# Fitting a helical minibinder to a restriction endonuclease

How do you cover a greasy surface when charged groups crowd its edges? That was the problem at this site on a bacterial restriction endonuclease, where aromatic and aliphatic side chains lay among lysines and carboxylates. The binder had 94 residues. Every complex here was modeled, and every binding outcome was a prediction from those models rather than a measurement.

The target: MRDLPWTIEKLRALPPFEFENWAVIALGGIPNKVQVGDMGLDGRIFPVGTQPADKGSMFADDWFPIQVKQTDKVGRPDIDAFQAVMEREGENGRQRGFFVAFGYSEDAKRECAAFHKRTGRIIKLLTVQEILDEEHVQKMSLRRNGS

The starting binder: QDEEEREELYREYYRNMFELIKRKNRKLRRVFERNPDFEEDLEELSEILEGMSAVLEGEDDADSFEEQIEVFDELMERYFSLYRRILRELEESR

Backbone model:
Amino acid sequence: MRDLPWTIEKLRALPPFEFENWAVIALGGIPNKVQVGDMGLDGRIFPVGTQPADKGSMFADDWFPIQVKQTDKVGRPDIDAFQAVMEREGENGRQRGFFVAFGYSEDAKRECAAFHKRTGRIIKLLTVQEILDEEHVQKMSLRRNGS
Amino acid sequence: QDEEEREELYREYYRNMFELIKRKNRKLRRVFERNPDFEEDLEELSEILEGMSAVLEGEDDADSFEEQIEVFDELMERYFSLYRRILRELEESR
């Protein structure tokens, strides 16, 4: 069986927890343990080869938050909640985070742009389709170079 | 609602998760390929992957589909716990 046939239909049919695990792992993150409170996050990306926390480096974050919602339309309230996670004081604040859903309202997109202008912080809005497209390219490359 | 359709969806899910985890594992191994301090940890990750493969091939001892899911989920949790520990040790040894 080939793993190419992930479809939007199959991903919509997953229970929410399995969908969230898929999204987090597909982004290269580590999912949070189920049913354990974790700052309201579904997962975190820990970049391999992360630079030490140097003064003045925008890459001082040692992990990136991931939030997932199994819906066709993430709205402004969902973005507001994620902003609160990213704006936590001290070492818990994050400069870049990722949101995953099937789609986003125009208000959600505009608020992410305003948030960036206001704070310098980036919320990258990804769709399930964009993740599937990127996985397809990655899988084709890996097969040519070996498993 | 068909239980067979639900089980097939879950089997497809776990197969795809396994493929994603294998890809992640290959990237990790390239980072530590020439670091003997992590050789035992990398071998332990490989053993966990072998366990996952056995579950997907039906070579486990589970008595039911639900038990197979529990075994795979436990292996996945062990994999990411160890993965996270390796990353933390790397940051501390830098």

The binder presented its first and third helices to the site. Each mutant was compared with the reference, meaning the best design up to that point, and its mutations were kept only if it did better.

## The face of helix 1 and its neighbors

We began with Y13I/L20M, and the bottom line was far poorer predicted binding. Binder Y13 had rested against target W6, L14 and E18, and binder L20 against target I25 and A26. The mutant could not be placed reliably, so there were no new contacts to read. Losing a broad ring may have left a gap, though the more flexible methionine could also have been responsible.

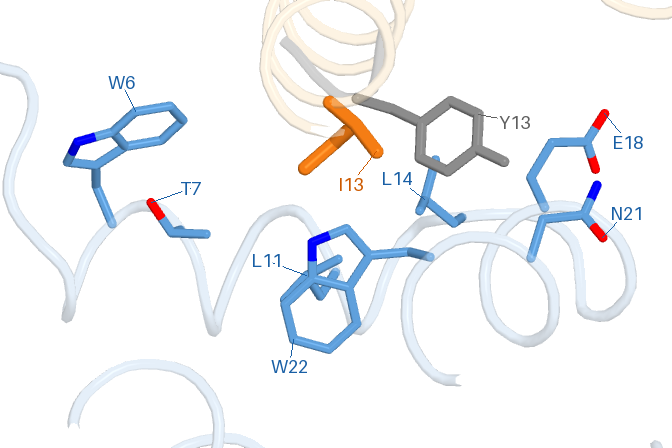
Y13I near target W6, L14, E18 and W22, with the old side chain gray, the new one orange and target residues blue. These views use one predicted model apiece and draw its polar contacts as dashes; the discussion ignores those that don't recur across predictions.

When we put N16K/E77L into the binder, predicted affinity fell sharply. Binder N16 had packed against target W6 and hydrogen-bonded to it, while binder E77, on helix 3, had a salt bridge to target K33. Again the model found no dependable arrangement. A lysine crowded against the tryptophan was one possible cause, and the missing ion pair another.

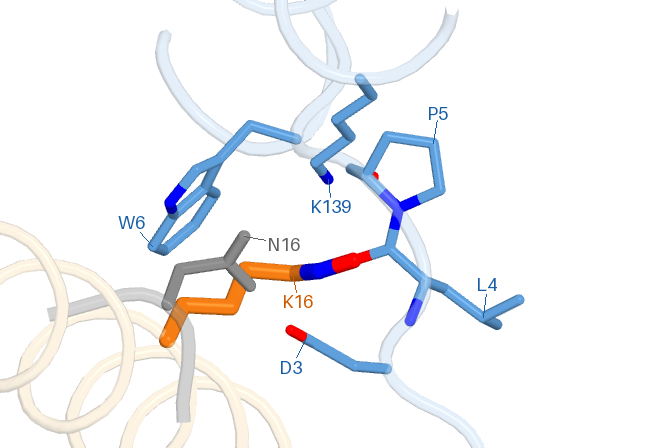
N16K beside target D3, P5 and W6.

Following L9V/E19T, modeled binding was greatly reduced, and the binder's position became uncertain. Binder L9 had reached target K10, A13 and L14, whereas binder E19 had sat near the like-charged target D3. Removing that repulsion sounds helpful, but valine is shorter than leucine, and both new residues branch at the beta carbon, which helices tend to dislike.

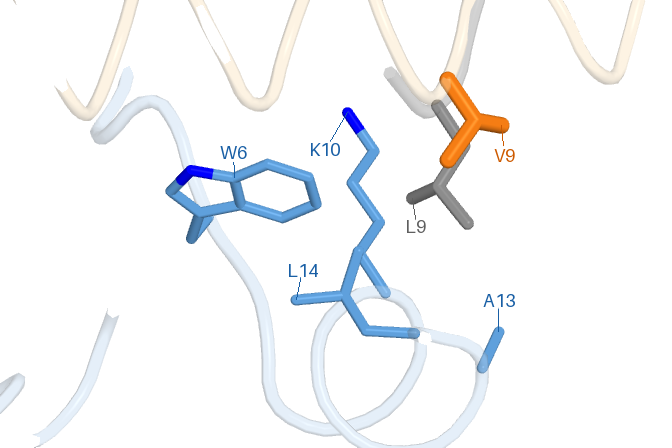
L9V facing target W6, K10, A13 and L14.

For R15M/M17F, the prediction was much poorer binding, with no trustworthy complex. Binder R15 had made no consistent contact, but binder M17 had nestled among target N21, W22 and I25. I suspected that a rigid ring could not fit where methionine had bent into place, although the pair was never separated.

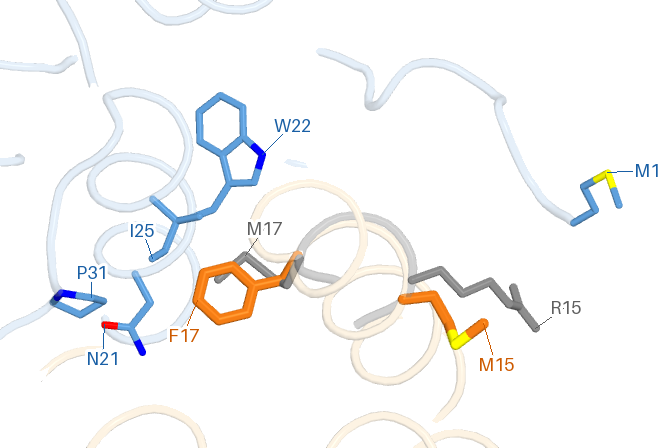
M17F and R15M, with target M1, N21, W22, I25 and P31.

With Y10Q/M76Q in the binder, computed affinity dropped steeply. Binder Y10 had lain against target P15 and E18. Glutamine gained a hydrogen bond to E18 but lost the proline, while binder position 76 only grazed the target before and after. A polar bond was probably poor compensation for a ring resting on proline.

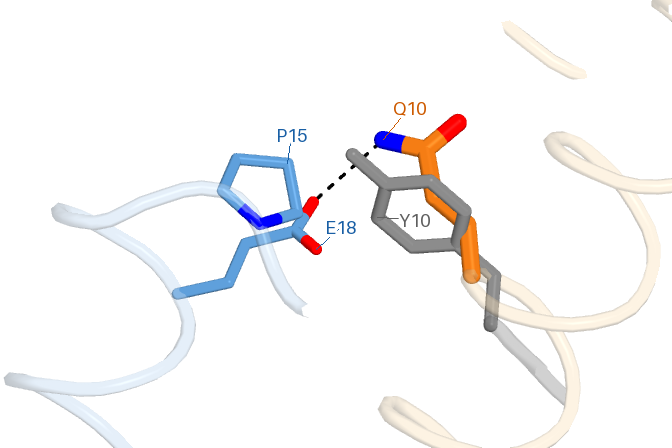
Y10Q next to target P15 and E18.

## Helix 3 and the contacts along helix 1

Following E77R/L87F, predicted binding was reduced. Binder R77 gave up the glutamate's salt bridge to target K33 and found no replacement. Binder F87 covered target F46 and V48, just as leucine had. Reversing a charge near a lysine could explain the loss, as could a poorer fit of the ring.

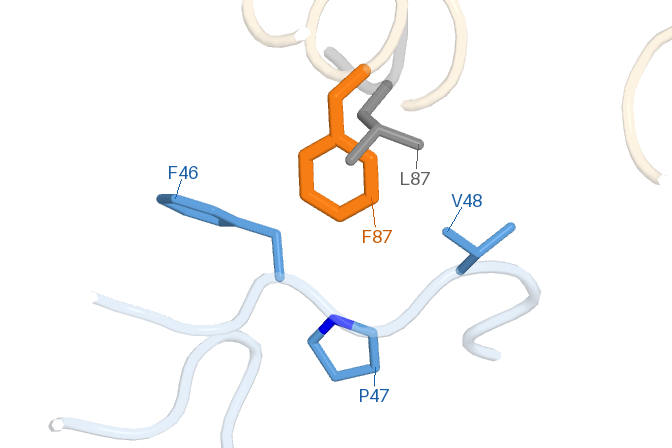
L87F against target F46, P47 and V48.

The bottom line on L9I/E19L was weaker computed binding. Binder I9 merely brushed target L14, losing leucine's hold on K10 and A13, while binder L19 lay against target D3. Isoleucine has the same atoms as leucine but branches earlier. Together with the valine mutant, this suggested that shape mattered at position 9, though position 19 had changed both times.

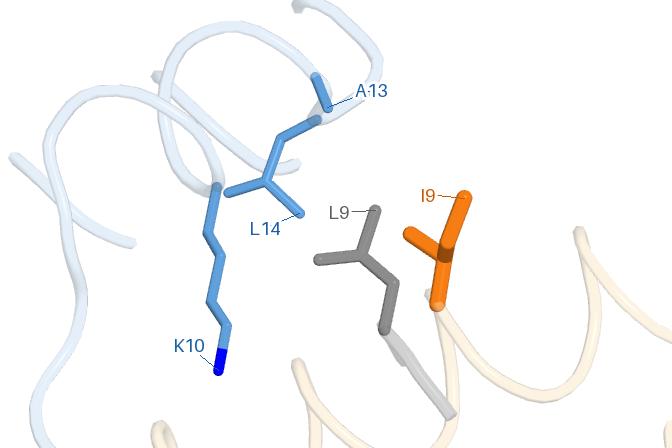
L9I near target K10, A13 and L14.

When we introduced M17R/M76I, predicted affinity plunged, and no convincing complex emerged. Binder M76 had only skimmed target N21 and I25, so suspicion fell on binder position 17. Arginine there would have brought a bulky, charged group toward target W22 and I25. As with phenylalanine, the space may simply have suited methionine better.

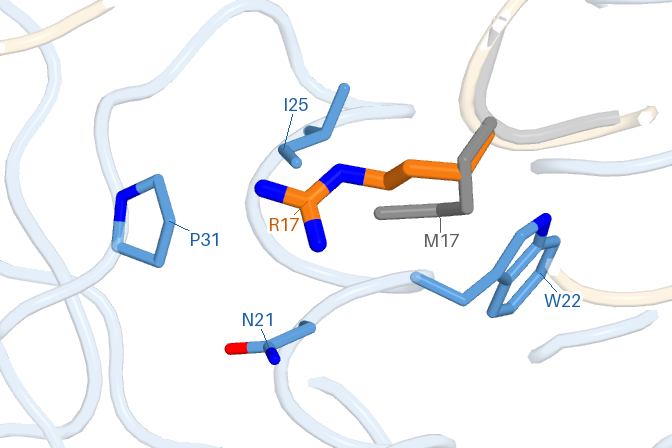
M17R, laid onto the earlier design's pose, among target N21, W22, I25 and P31.

Following Y10F/E19R, modeled binding was enhanced, and this mutant became the reference. Binder F10 stayed against target P15 and E18, so those contacts did not need the hydroxyl. Binder R19 exchanged the repulsion from target D3 for a salt bridge to target E135, although it also lay against the positive target K139. Keeping the ring while improving the charge match was a plausible explanation, but neither mutation was tested alone.

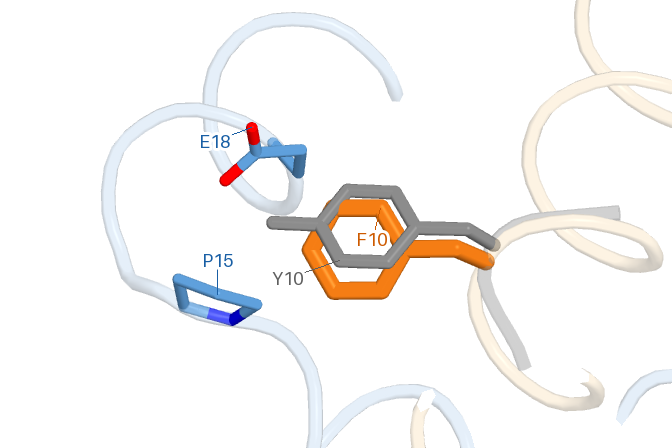
Y10F beside target P15 and E18.

For F80Y/L90F, the result was poorer predicted binding. Binder Y80 touched target I25, I30 and P31, as phenylalanine had. Binder position 90 stayed clear of the target, and binder F32 picked up target V48. The contacts did not explain the decline, though burying a hydroxyl in that nonpolar patch could have been costly.

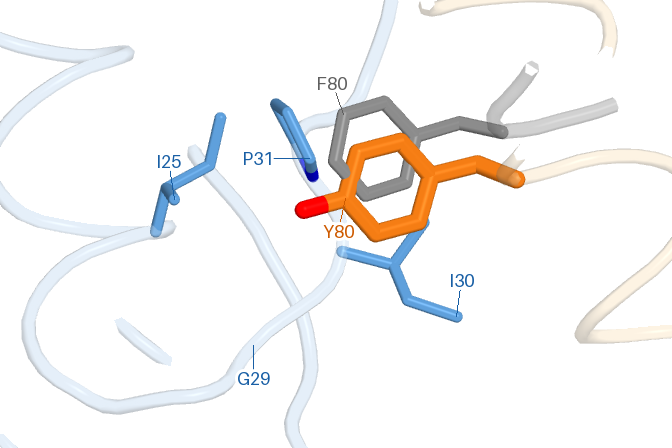
F80Y among target I25, G29, I30 and P31.

## The rim and the tryptophan patch

When R6E/R30E went in, computed affinity fell a long way. Neither binder position had a lasting target contact before or after, and binder R23 even gained a hydrogen bond to the backbone of target A26. The interface offered no explanation. Two charge reversals might have disturbed the binder's own helix or its longer-range electrostatics.

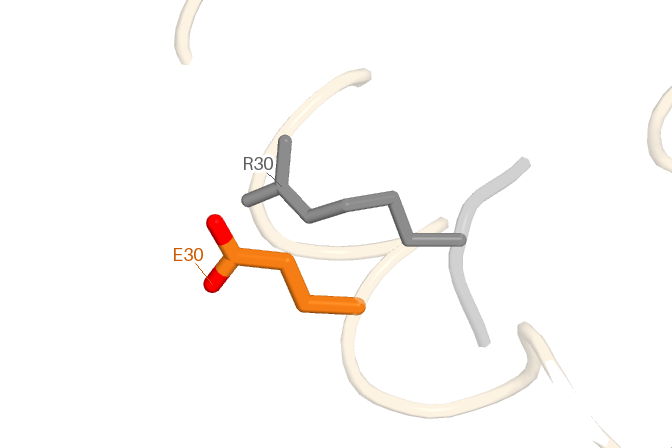
R30E on the binder, with no target residue close enough to be drawn.

Following N16L/D73R, predicted binding was strengthened, and we had a new reference. Binder N16 had by then only been packing on target W6, and leucine reached both W6 and W22, a natural setting for a hydrocarbon side chain. Binder D73 had made no regular contact, whereas arginine lay on target F17 and paired with target E18. Nearby, binder R15 gained a salt bridge to target D3, while binder E12 came near that same acid and lost its packing on target K10. Either mutation, or both, could have supplied the gain.

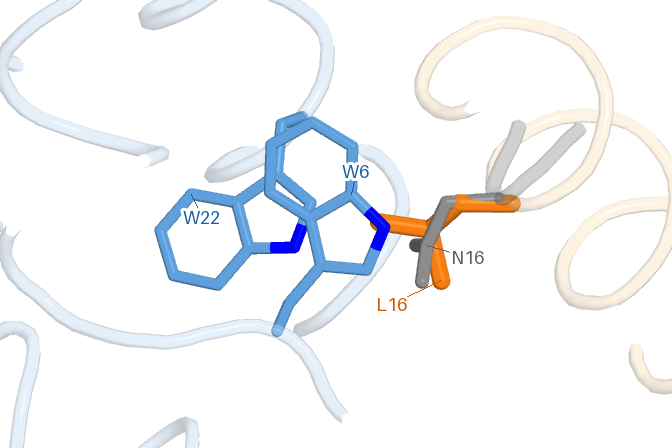
N16L beside target W6 and W22.

The bottom line on K24N/E57R was essentially unaffected binding in the model, so the reference stayed. Binder K24 had hydrogen-bonded to the backbone of target G28. Asparagine bonded to the backbone of target I25 and leaned on G28, while binder position 57 remained out of contact. Binder I21 and R23 gained contacts around target I25 and A26, but binder L9 lost target A13 and binder R84 lost target F46. These exchanges apparently balanced.

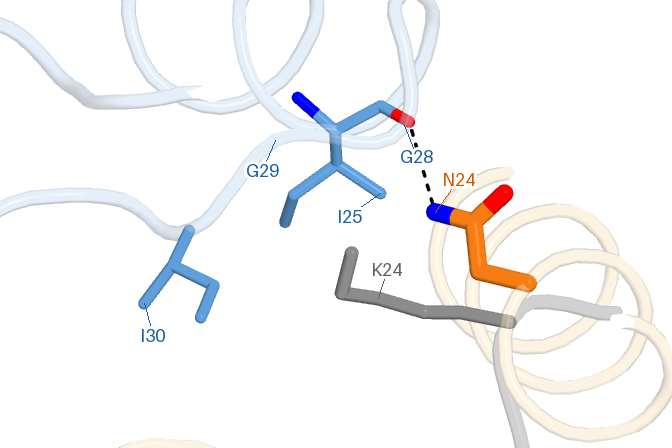
K24N near target I25, G28, G29 and I30.

When we tried V31L/E77A, predicted affinity held. Binder L31 only grazed target V48 and G49, where valine had packed on V48. In this reference, binder E77 was resting on target V34 rather than pairing with K33, and alanine gave up that contact. The glutamate therefore looked dispensable in this setting.

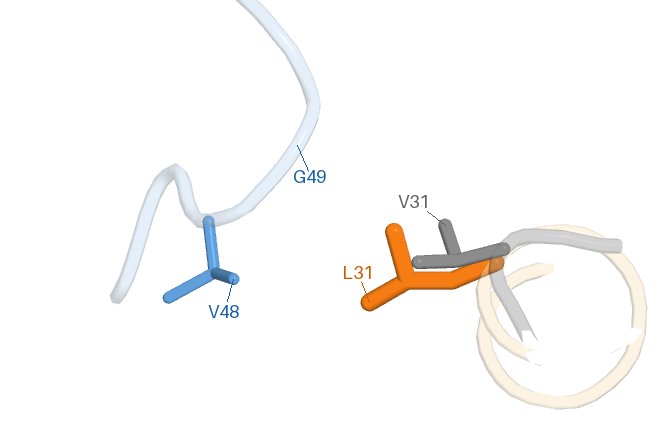
V31L facing target V48 and G49.

Following E12R/R15E, computed binding was diminished. Binder R12 still touched target W6, but it faced target K10 with a like charge where glutamate had formed a salt bridge. Binder E15 lost the arginine's bridge to target D3. The swap preserved net charge, so the placement of each charge was probably what counted.

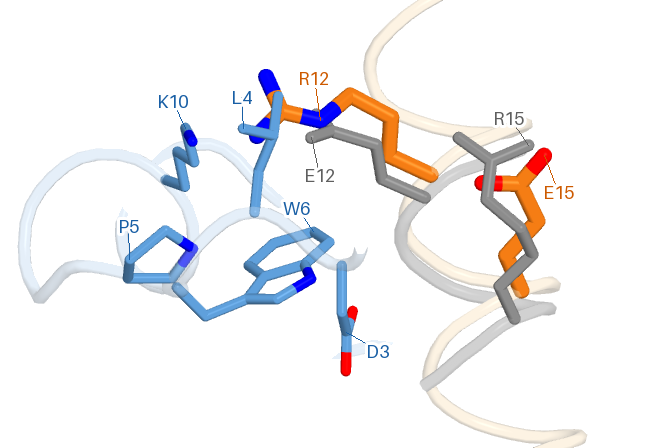
E12R and R15E near target D3, W6 and K10.

## The target's strand and loops

For R84E/R94Q, the prediction was little change in binding. Binder E84 kept the packing on target I30 and F46 and turned a repulsion from target R44 into a salt bridge. Binder Q94 lost a faint contact with target P52, while binder R88 reached target F46 and binder E12 settled against target D3. Why no gain? Perhaps an exposed ion pair barely repaid the cost of displacing water.

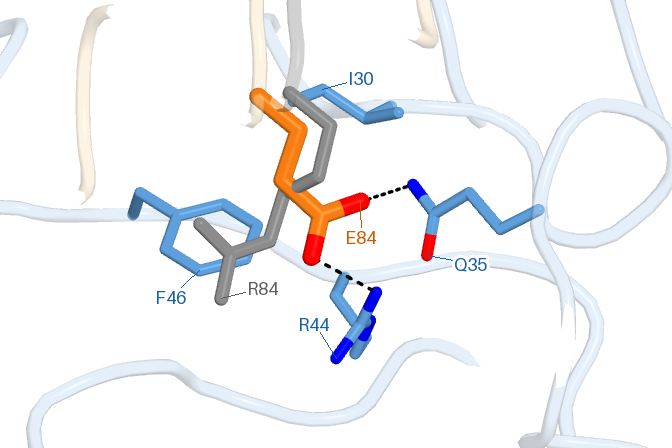
R84E among target I30, Q35, R44 and F46.

When we combined K24N/V31L, modeled affinity stayed about level. Binder N24 again bonded to the backbone of target I25 instead of G28, and this time binder L31 packed on target V48. Binder I21 and R23 made the same gains as in the earlier asparagine mutant, and binder R84 again lost target F46. Both mutated positions seemed tolerant.

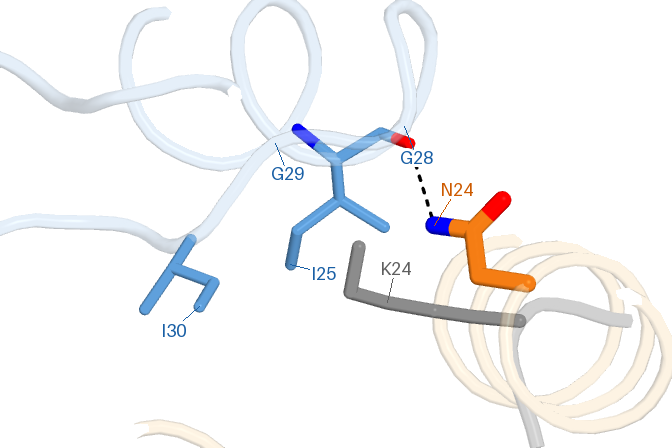
K24N alongside target I25, G28, G29 and I30.

Following K24L/R73S, predicted binding was practically unaltered. Binder L24 lay against target G28 without the hydrogen bond, and binder S73 lost both target F17 and E18. Binder R23 and R84 gained bonds to the backbones of target A26 and P31, respectively, though R84 left F46. This hinted that L16 had mattered more than R73 in the earlier gain, but the new contacts could have masked a loss.

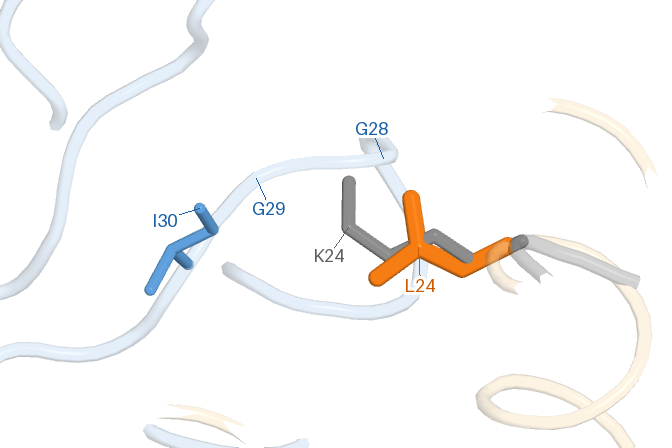
K24L next to target G28, G29 and I30.

## The whole interface

The best design carried Y10F/N16L/E19R/D73R. Its predicted binding was far better than that of the start, and its interface was modeled with confidence. In that model, binder R23 rather than R19 paired with target E135, a reminder that flexible side chains can trade partners.

The final binder: QDEEEREELFREYYRLMFRLIKRKNRKLRRVFERNPDFEEDLEELSEILEGMSAVLEGEDDADSFEEQIEVFRELMERYFSLYRRILRELEESR

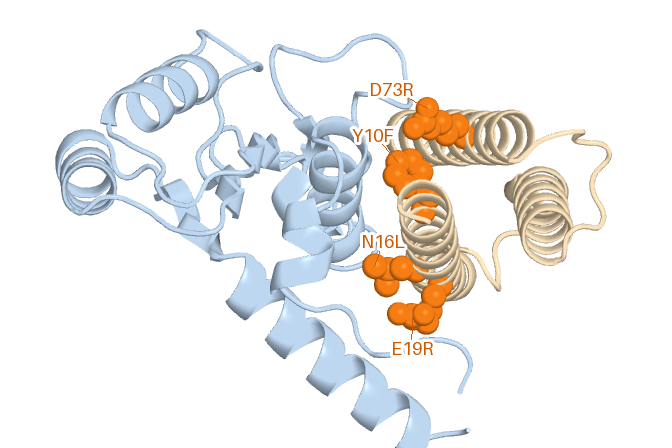
The final complex, with the target pale blue, the binder pale orange and the side chains that differ from the start as orange spheres.

So what did this target want? Bearing in mind that mutations always came in pairs, the predictions favored a closely fitted nonpolar face on binder helix 1. That meant leucine at 9, aromatic rings at 10 and 13, leucine at 16 against the target's tryptophans, methionine at 17 and leucine at 20. On helix 3, they favored keeping binder F80 on target I25, I30 and P31, and binder L87 on target F46.

Around that face, they favored an acid at binder 12 for target K10, a base at binder 15 for target D3, and arginines at binder 19 and 73, although 73 was replaceable in one pairing. Binder positions 24, 31 and 84 allowed some latitude. The predictions argued against beta-branching at 9, losing the rings at 10 or 13, bulk or charge at 17, a hydroxyl at 80, and reversing the binder's charges at 12 and 15 or at 6 and 30.